Student: What is the target, and where does the binder sit?

Tutor: It is a bacterial rhodanese domain-containing protein. The site combines a largely hydrophobic N-terminal helix with a neighbouring patch of aromatic, polar and positively charged side chains. Every effect on binding discussed here comes from computing on modelled structures, with nothing measured experimentally.

Student: The target sequence is: MGLRDLLMNHGMAEGGLELPDVLNILAKGGVLVDVRTPREYEAGHAPGSRLVSPKELIADPFTAVYGDDPLAEPDPQFVLVCDTGFRSGHLVDRVREKGYTCDFLASGLRAWRAGGEILIPGPPRGR

The starting design, a helical minibinder of 63 residues, is: PHPIPGLDDPELFEETVRLARRMRARVGEETAARDLRAILELFISPEDAERLVDEVFERARRA

Co-folded model of the target and the binder:
């Protein structure tokens, strides 16, 4: 997907999952992937979410999320999140094109908080 | 000069303005600009993304 396609198709928030569906995926071993900046993540993120840069994610989603983790899920289910859903909604198709099951949280961390889930401060995982 | 997608293509620029207005309506201008810049930086330099976002939101403010 190129820049023209993004801008003409308005790669916003459409087609995202609502929070209850995301929580079900996470409860079954899905991975919550935060696609914001390290500064945004440190200021407050969903517990257990993994910070991953968007460029690394679209280049190689498995390596971007897991690195060399020997306990990595061989058939992962990714859920992308940002503050509003706009950044993550744009990235979902790029991850799916690499062959992965991938969705995003509609309305992002705003919906996370509105649904009663907490955010915690702290640095990203070391890698 | 260096072409910037969206600034040198009037149709694409207008679509970007429409997108910016929808984003602004949903999350406010400051948040919309930050999100749009982050998305554009996947495709163009940070400097070009900043210029495009500035021009797009300047236009979006005009009725």
């Amino acid at each position: 997907m190129g820049l023209r396609d993004l801008l003409m198709n308005h790669g916003m928030a459409e087609g995202g999952l609502e929070l209850p569906d995301v929580l079900n995926i996470l409860a079954k071993g899905g991975v919550l992937v935060d696609v914001r900046t390290p500064r945004e993540y440190e200021a407050g993120h969903a517990p257990g979410s993994r910070l991953v840069s968007p460029k690394e994610l679209i280049a190689d989603p498995f390596t971007a999320v897991y690195g060399d983790d020997p306990l990595a899920e061989p058939d992962p289910q990714f859920v992308l999140v940002c503050d509003t859903g706009f950044r993550s909604g744009h990235l979902v198709d790029r991850v799916r094109e690499k062959g992965y099951t991938c969705d995003f949280l509609a309305s992002g961390l705003r919906a996370w908080r509105a649904g009663g889930e907490i955010l915690i401060p702290g640095p990203p995982r070391g890698r | 000069p260096h072409p910037i997608p969206g600034l040198d293509d009037p149709e694409l620029f207008e679509e970007t303005v429409r997108l910016a207005r929808r984003m602004r309506a949903r999350v406010g201008e400051e948040t919309a600009a930050r999100d749009l810049r982050a998305i554009l930086e996947l495709f163009i330099s940070p400097e070009d993304a900043e210029r495009l976002v500035d021009e797009v939101f300047e236009r979006a403010r005009r009725a």

Each candidate is compared with the best design so far, the baseline. What does the binder swap E15R do?

Tutor: E15, in the binder's first helix, rests against target M8. Predicted affinity is essentially unchanged, so the baseline stays. Arginine also reaches target L7, but binder R22 stops packing against target H10, perhaps offsetting the gain.

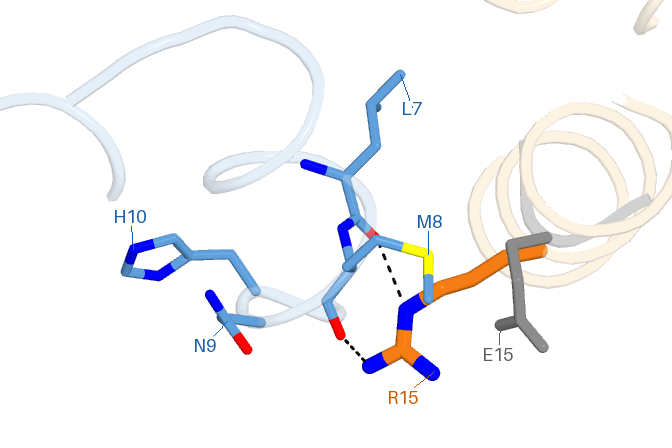
E15R is shown with the old side chain gray, the new one orange, and target L7, M8, N9 and H10 blue. In every panel, a dashed line is a polar contact in that particular model; the text follows the consensus of the predictions, so the two can differ.

Student: What about D35Y?

Tutor: D35, in the second helix, hydrogen-bonds to target T84, lies against F86 and R87, and forms a salt bridge with R87. Predicted affinity falls sharply. The variant cannot be placed reliably, so its contacts are unknown, but a bulky neutral ring probably cannot replace a small acid here.

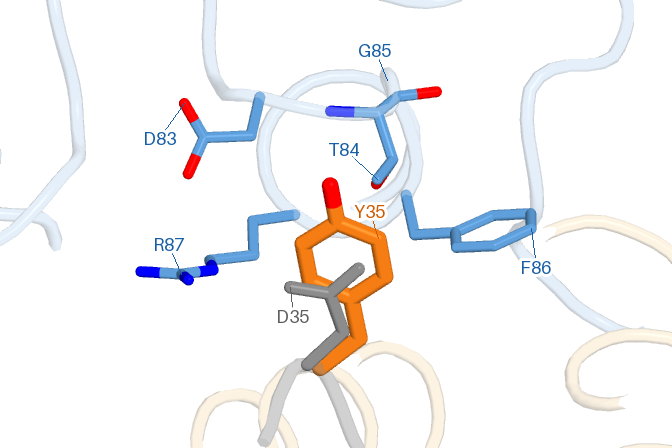
D35Y is overlaid on the earlier design's pose, near target T84, F86 and R87.

Student: And E15H, R26K and L40I together?

Tutor: E15 touches target M8, R26 leans on target F86, and L40 grazes target L3 and L7. The combination is expected to help and becomes the baseline. H15 adds a hydrogen bond to the target's L7 backbone and I40 settles against L3, while K26 only brushes target M12 and R110. The hydrogen bond may contribute, but no swap is isolated.

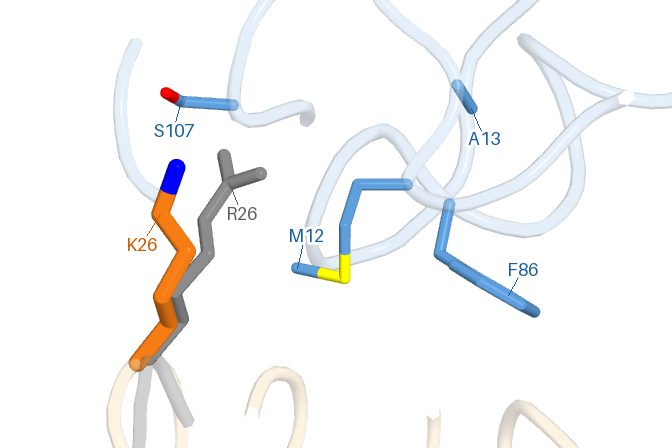
R26K appears beside target M12, A13, F86 and S107.

Student: How does F43E fare?

Tutor: F43, at the end of the second helix, contacts target G2, L3 and L6. Predicted affinity rises, and the swap is kept. Glutamate retains those neighbours, reaches target M1 and forms a salt bridge with target R94. Its carbon stem may supply enough packing while its tip pairs with the charge.

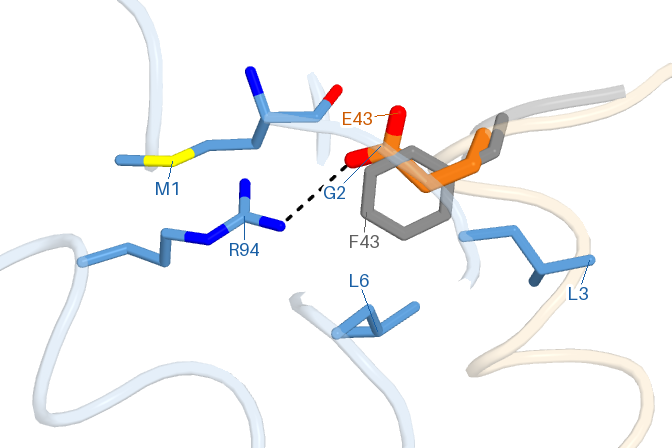
F43E is shown among target M1, G2, L3, L6 and R94.

Student: What happens with G6Q and R22E?

Tutor: G6, in a loop, skims target L3, and R22, in the first helix, skims target M12. Predicted affinity holds level, so neither is kept. Both new residues sit more snugly against those partners, but binder L12 loses target L3 and binder E43 loses target M1, a possible trade-off.

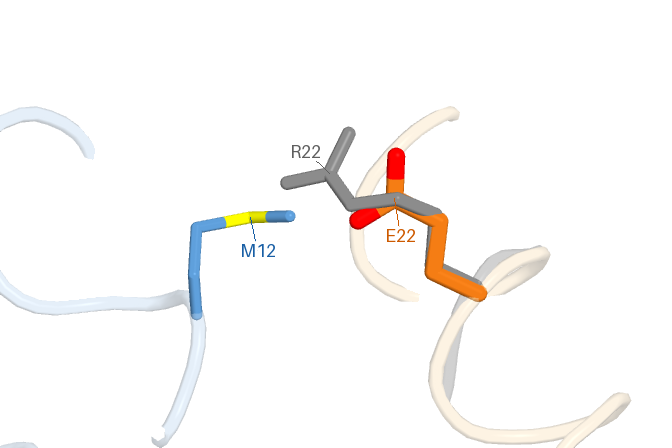
R22E appears next to target M12.

Student: And T16I with E43V?

Tutor: T16, in the first helix, hardly reaches target L7, while E43 has its N-terminal contacts and the bridge to target R94. Predicted affinity increases, making this the baseline. I16 now presses on L7, and V43 keeps the packing without the bridge. Hydrophobic contact plausibly makes up for the lost charge pair, though the swaps' shares are unknown.

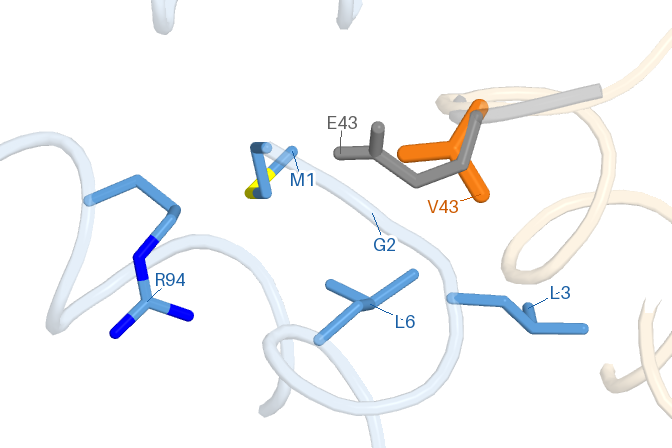
E43V is shown with target M1, G2, L3, L6 and R94.

Student: What of the candidate with H2R, H15R and I40F?

Tutor: Binder H2 has no stable partner, H15 bonds to the target's L7 backbone and touches L7 and M8, and I40 meets target L3. This set is expected to hurt and is dropped. R2 stays unengaged and F40 adds target L7, but R15 keeps only M8. Losing the backbone hydrogen bond is one possible cause.

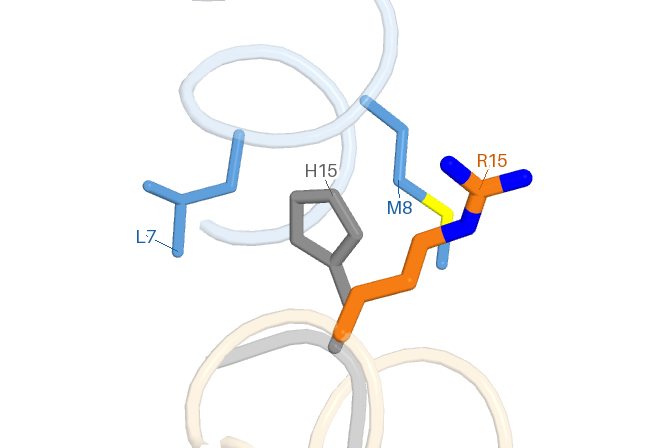
H15R appears beside target L7 and M8.

Student: How about V27W and D35T?

Tutor: V27, in the first helix, nestles against target T84, F86 and R110, and D35 makes its polar links to target T84 and R87. There is a large decrease in predicted affinity. W27 adds target M12, but T35 retains only target F86. Extra packing seemingly cannot repay the lost hydrogen bond and salt bridge, although tryptophan's bulk could also cost something.

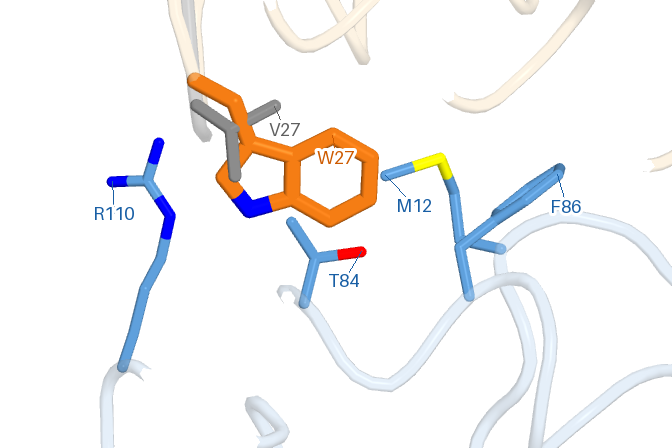
V27W is shown with target M12, T84, F86 and R110.

Student: What do L19R and K26E do?

Tutor: In the first helix, L19 lightly touches target L7 and H90, and K26 rests on target F86. Predicted affinity falls. R19 packs against target L7 and bonds to its backbone, and E26 keeps F86, so the contacts do not explain the loss.

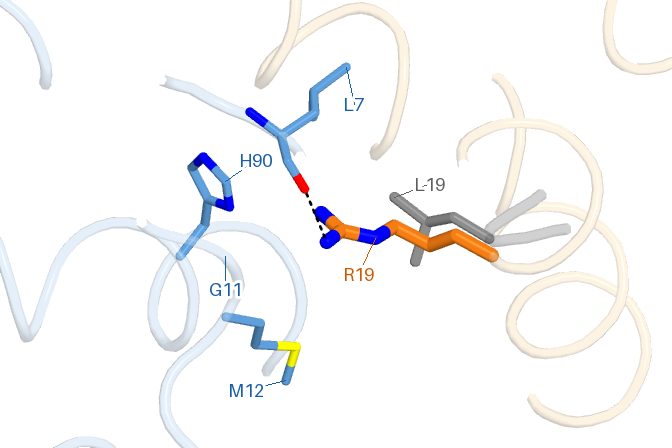
L19R appears among target L7, G11, M12 and H90.

Student: And L42H with L52M?

Tutor: L42, in the second helix, lies against target L6, P54 and L91, while L52, in the third, grazes target L3. The pair is expected to hurt. M52 remains peripheral, H42 keeps only P54, and binder I39 loses target L6. A polar ring probably suits this greasy patch poorly.

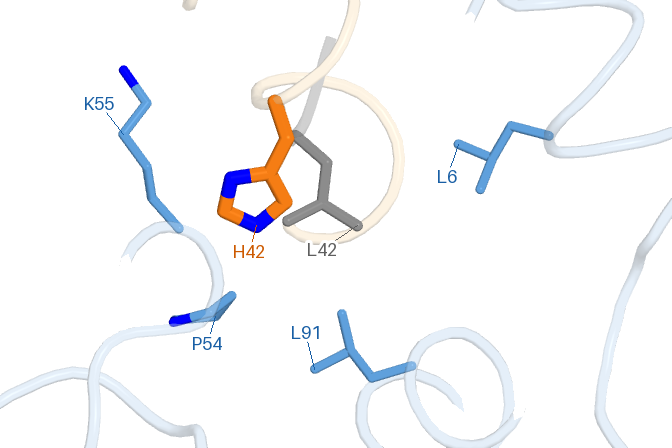
L42H is shown near target L6, P54, K55 and L91.

Student: What comes of D9N and D35E?

Tutor: D9, in a loop, forms a salt bridge with target R4, and D35 engages target T84, F86 and R87. Predicted affinity decreases steeply. N9 loses its bridge, as does binder E11. E35 keeps aspartate's partners but brings its charge close to target D83. Both that repulsion and the lost bridges may matter.

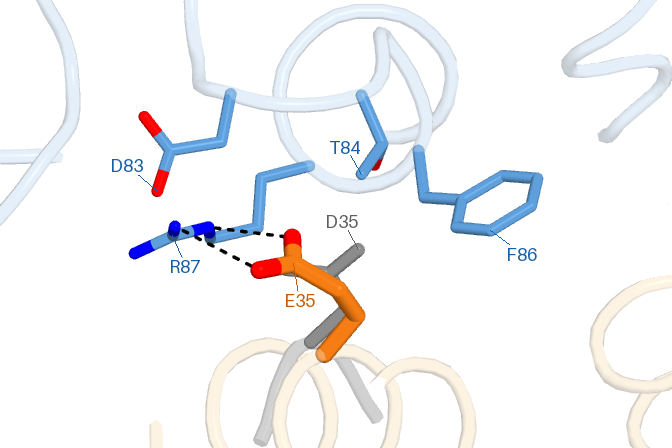
D35E appears with target D83, T84, F86 and R87.

Student: How do H15Y and L42W compare with the baseline?

Tutor: H15 holds target L7 and M8, and L42 covers target L6, P54 and L91. Predicted affinity scarcely moves, and the baseline stands. Tyrosine preserves the backbone hydrogen bond, and tryptophan adds target R87 and H90. Both rings seem tolerated, with gains perhaps cancelled as binder I39 loses target F86 and binder V43 loses target G2.

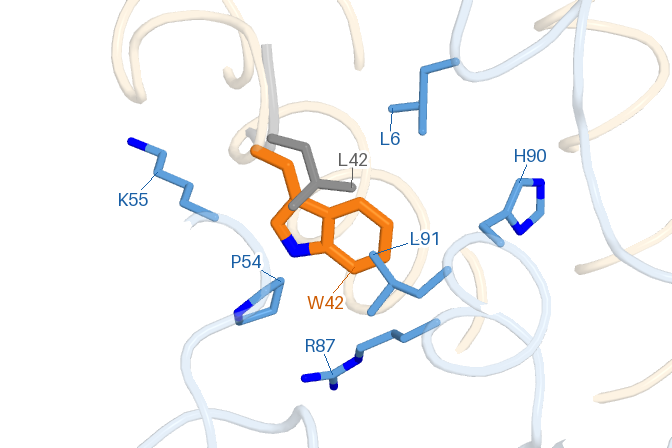
L42W is shown among target L6, P54, R87, H90 and L91.

Student: What about D9E with D35E?

Tutor: D9 pairs with target R4, and D35 with target T84 and R87. This candidate is expected to hurt greatly. E9 hardly touches R4 despite keeping its charge, and E35 again approaches target D83. Side-chain length appears to matter as well as charge.

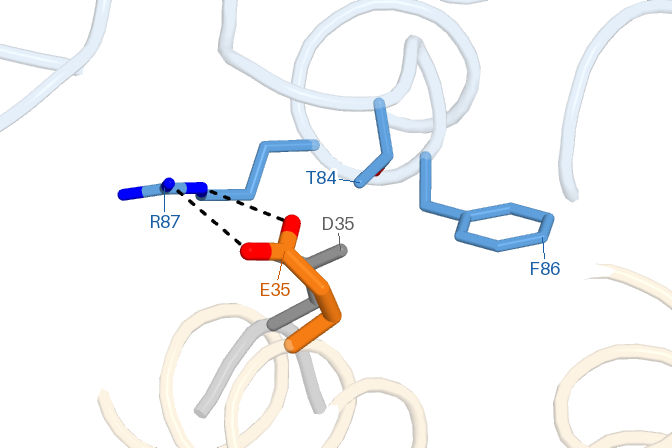
D35E appears beside target T84, F86 and R87.

Student: And H15E with V27I?

Tutor: H15 bonds to the target's L7 backbone, and V27 contacts target T84, F86 and R110. Predicted affinity falls a long way. I27 keeps the same partners. E15 gives up the hydrogen bond and bridges to target R4, while binder E11 loses its own R4 bridge, and both it and binder L12 lose target M8. That rearrangement is a plausible cause, though I27 cannot be cleared.

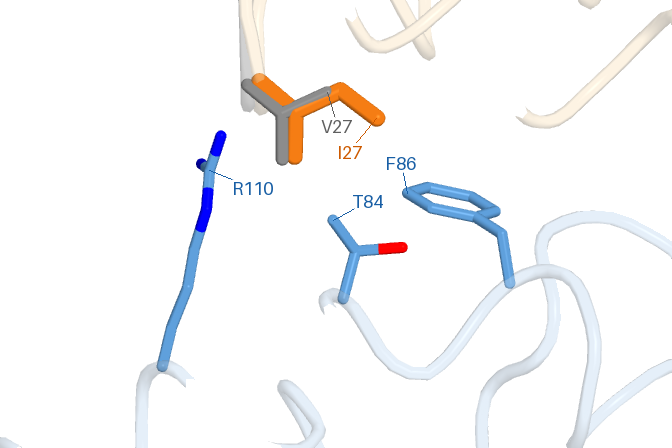
V27I is shown with target T84, F86 and R110.

Student: What happens with I40F and L42F?

Tutor: I40 touches target L3, and L42 touches target L6, P54 and L91. Predicted affinity rises, and both swaps enter the baseline. F40 adds target L7, F42 adds target I58 and R87, and binder I44 now meets target L3. The rings probably cover the hydrophobic surface more fully. F40 also appears in an earlier losing candidate, so the accompanying swaps seem to matter.

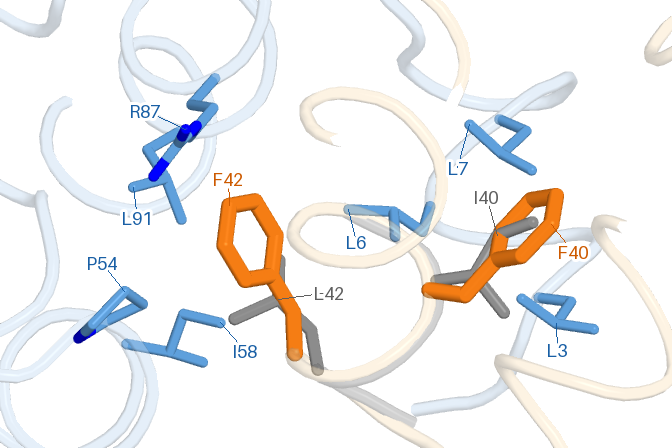
L42F and I40F appear among target L3, L6, L7, P54, I58, R87 and L91.

Student: How about M23F and D35E?

Tutor: M23, in the first helix, leans on target F86, and D35 still links target T84 and R87. Predicted affinity decreases markedly. F23 keeps F86, while E35 sits near target D83 and binder V27 loses T84. Glutamate at 35 never appears alone, but every candidate carrying it fares far worse, which points toward charge repulsion.

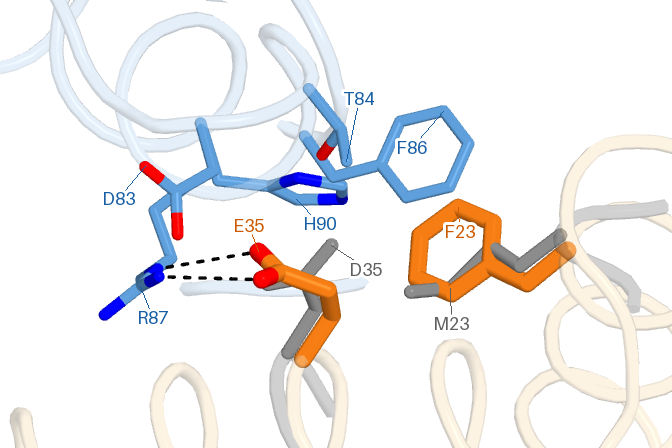
D35E and M23F are shown with target D83, T84, F86, R87 and H90.

Student: What does E11D do?

Tutor: E11, early in the first helix, bridges to target R4 and touches target M8. Predicted affinity stays about the same, and E11 remains. The shorter aspartate only brushes both partners, suggesting this bridge is dispensable, perhaps because binder D9 also pairs with R4.

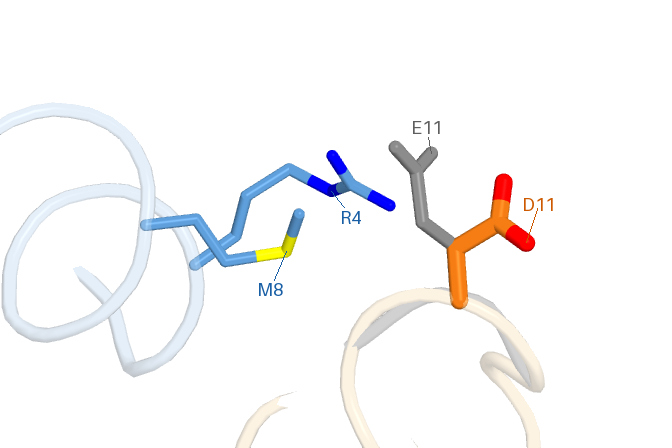
E11D appears next to target R4 and M8.

Student: And R34Q with F42V?

Tutor: R34, in the second helix, grazes target E40 and R87, while F42 spans target L6, P54, I58, R87 and L91. No clear change in affinity is predicted, and neither swap is kept. Q34 has no stable partner, and V42 keeps only L6. The contacts do not explain why this costs so little, which cautions against crediting F42 alone for the earlier gain.

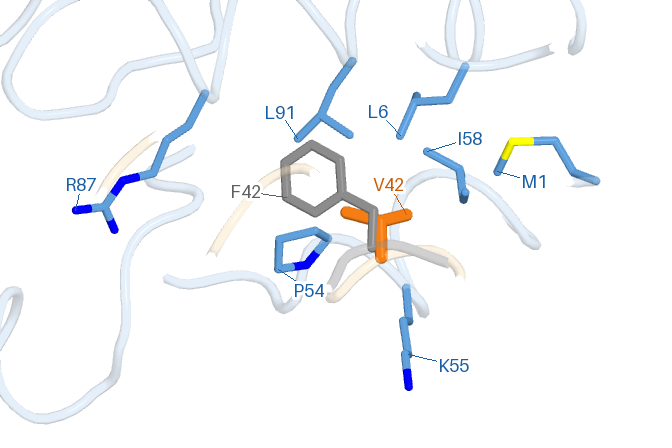
F42V is shown among target L6, P54, I58, R87 and L91.

Student: Which design is best overall?

Tutor: The one carrying E15H, T16I, R26K, L40F, L42F and F43V. Its predicted affinity is far above the starting design's, and its interface is modelled with confidence.

Its sequence is: PHPIPGLDDPELFEHIVRLARRMRAKVGEETAARDLRAIFEFVISPEDAERLVDEVFERARRA

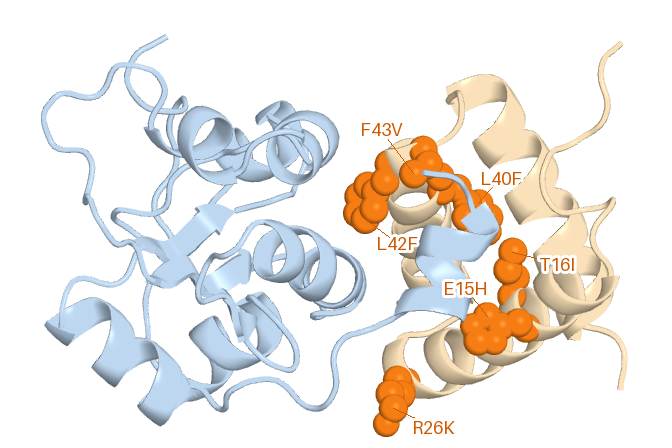
The whole final complex shows the target in pale blue and the binder in pale orange, with side chains that differ from the start as orange spheres.

Student: So what does this target want from a binder?

Tutor: The predictions most consistently favor aspartate at binder position 35, linking target T84 and R87 without crowding D83. Around it, binder M23, K26, V27 and I39 cover target F86.

Along the target's N-terminal helix, they favor hydrophobic side chains such as binder L12, I16, F40 and V43, with binder D9 pairing with target R4. Position 15 suits a ring that can hydrogen-bond to the target's L7 backbone, either histidine or tyrosine. Position 42 accepts hydrophobic side chains of quite different sizes.

They disfavor tyrosine, threonine or glutamate at 35. Less certainly, since the swaps come in groups, they argue against replacing D9, arginine or glutamate at 15, larger residues at 27, histidine at 42, and L19R combined with K26E. Overall, they favor extending hydrophobic coverage while preserving the polar links at 15 and 35.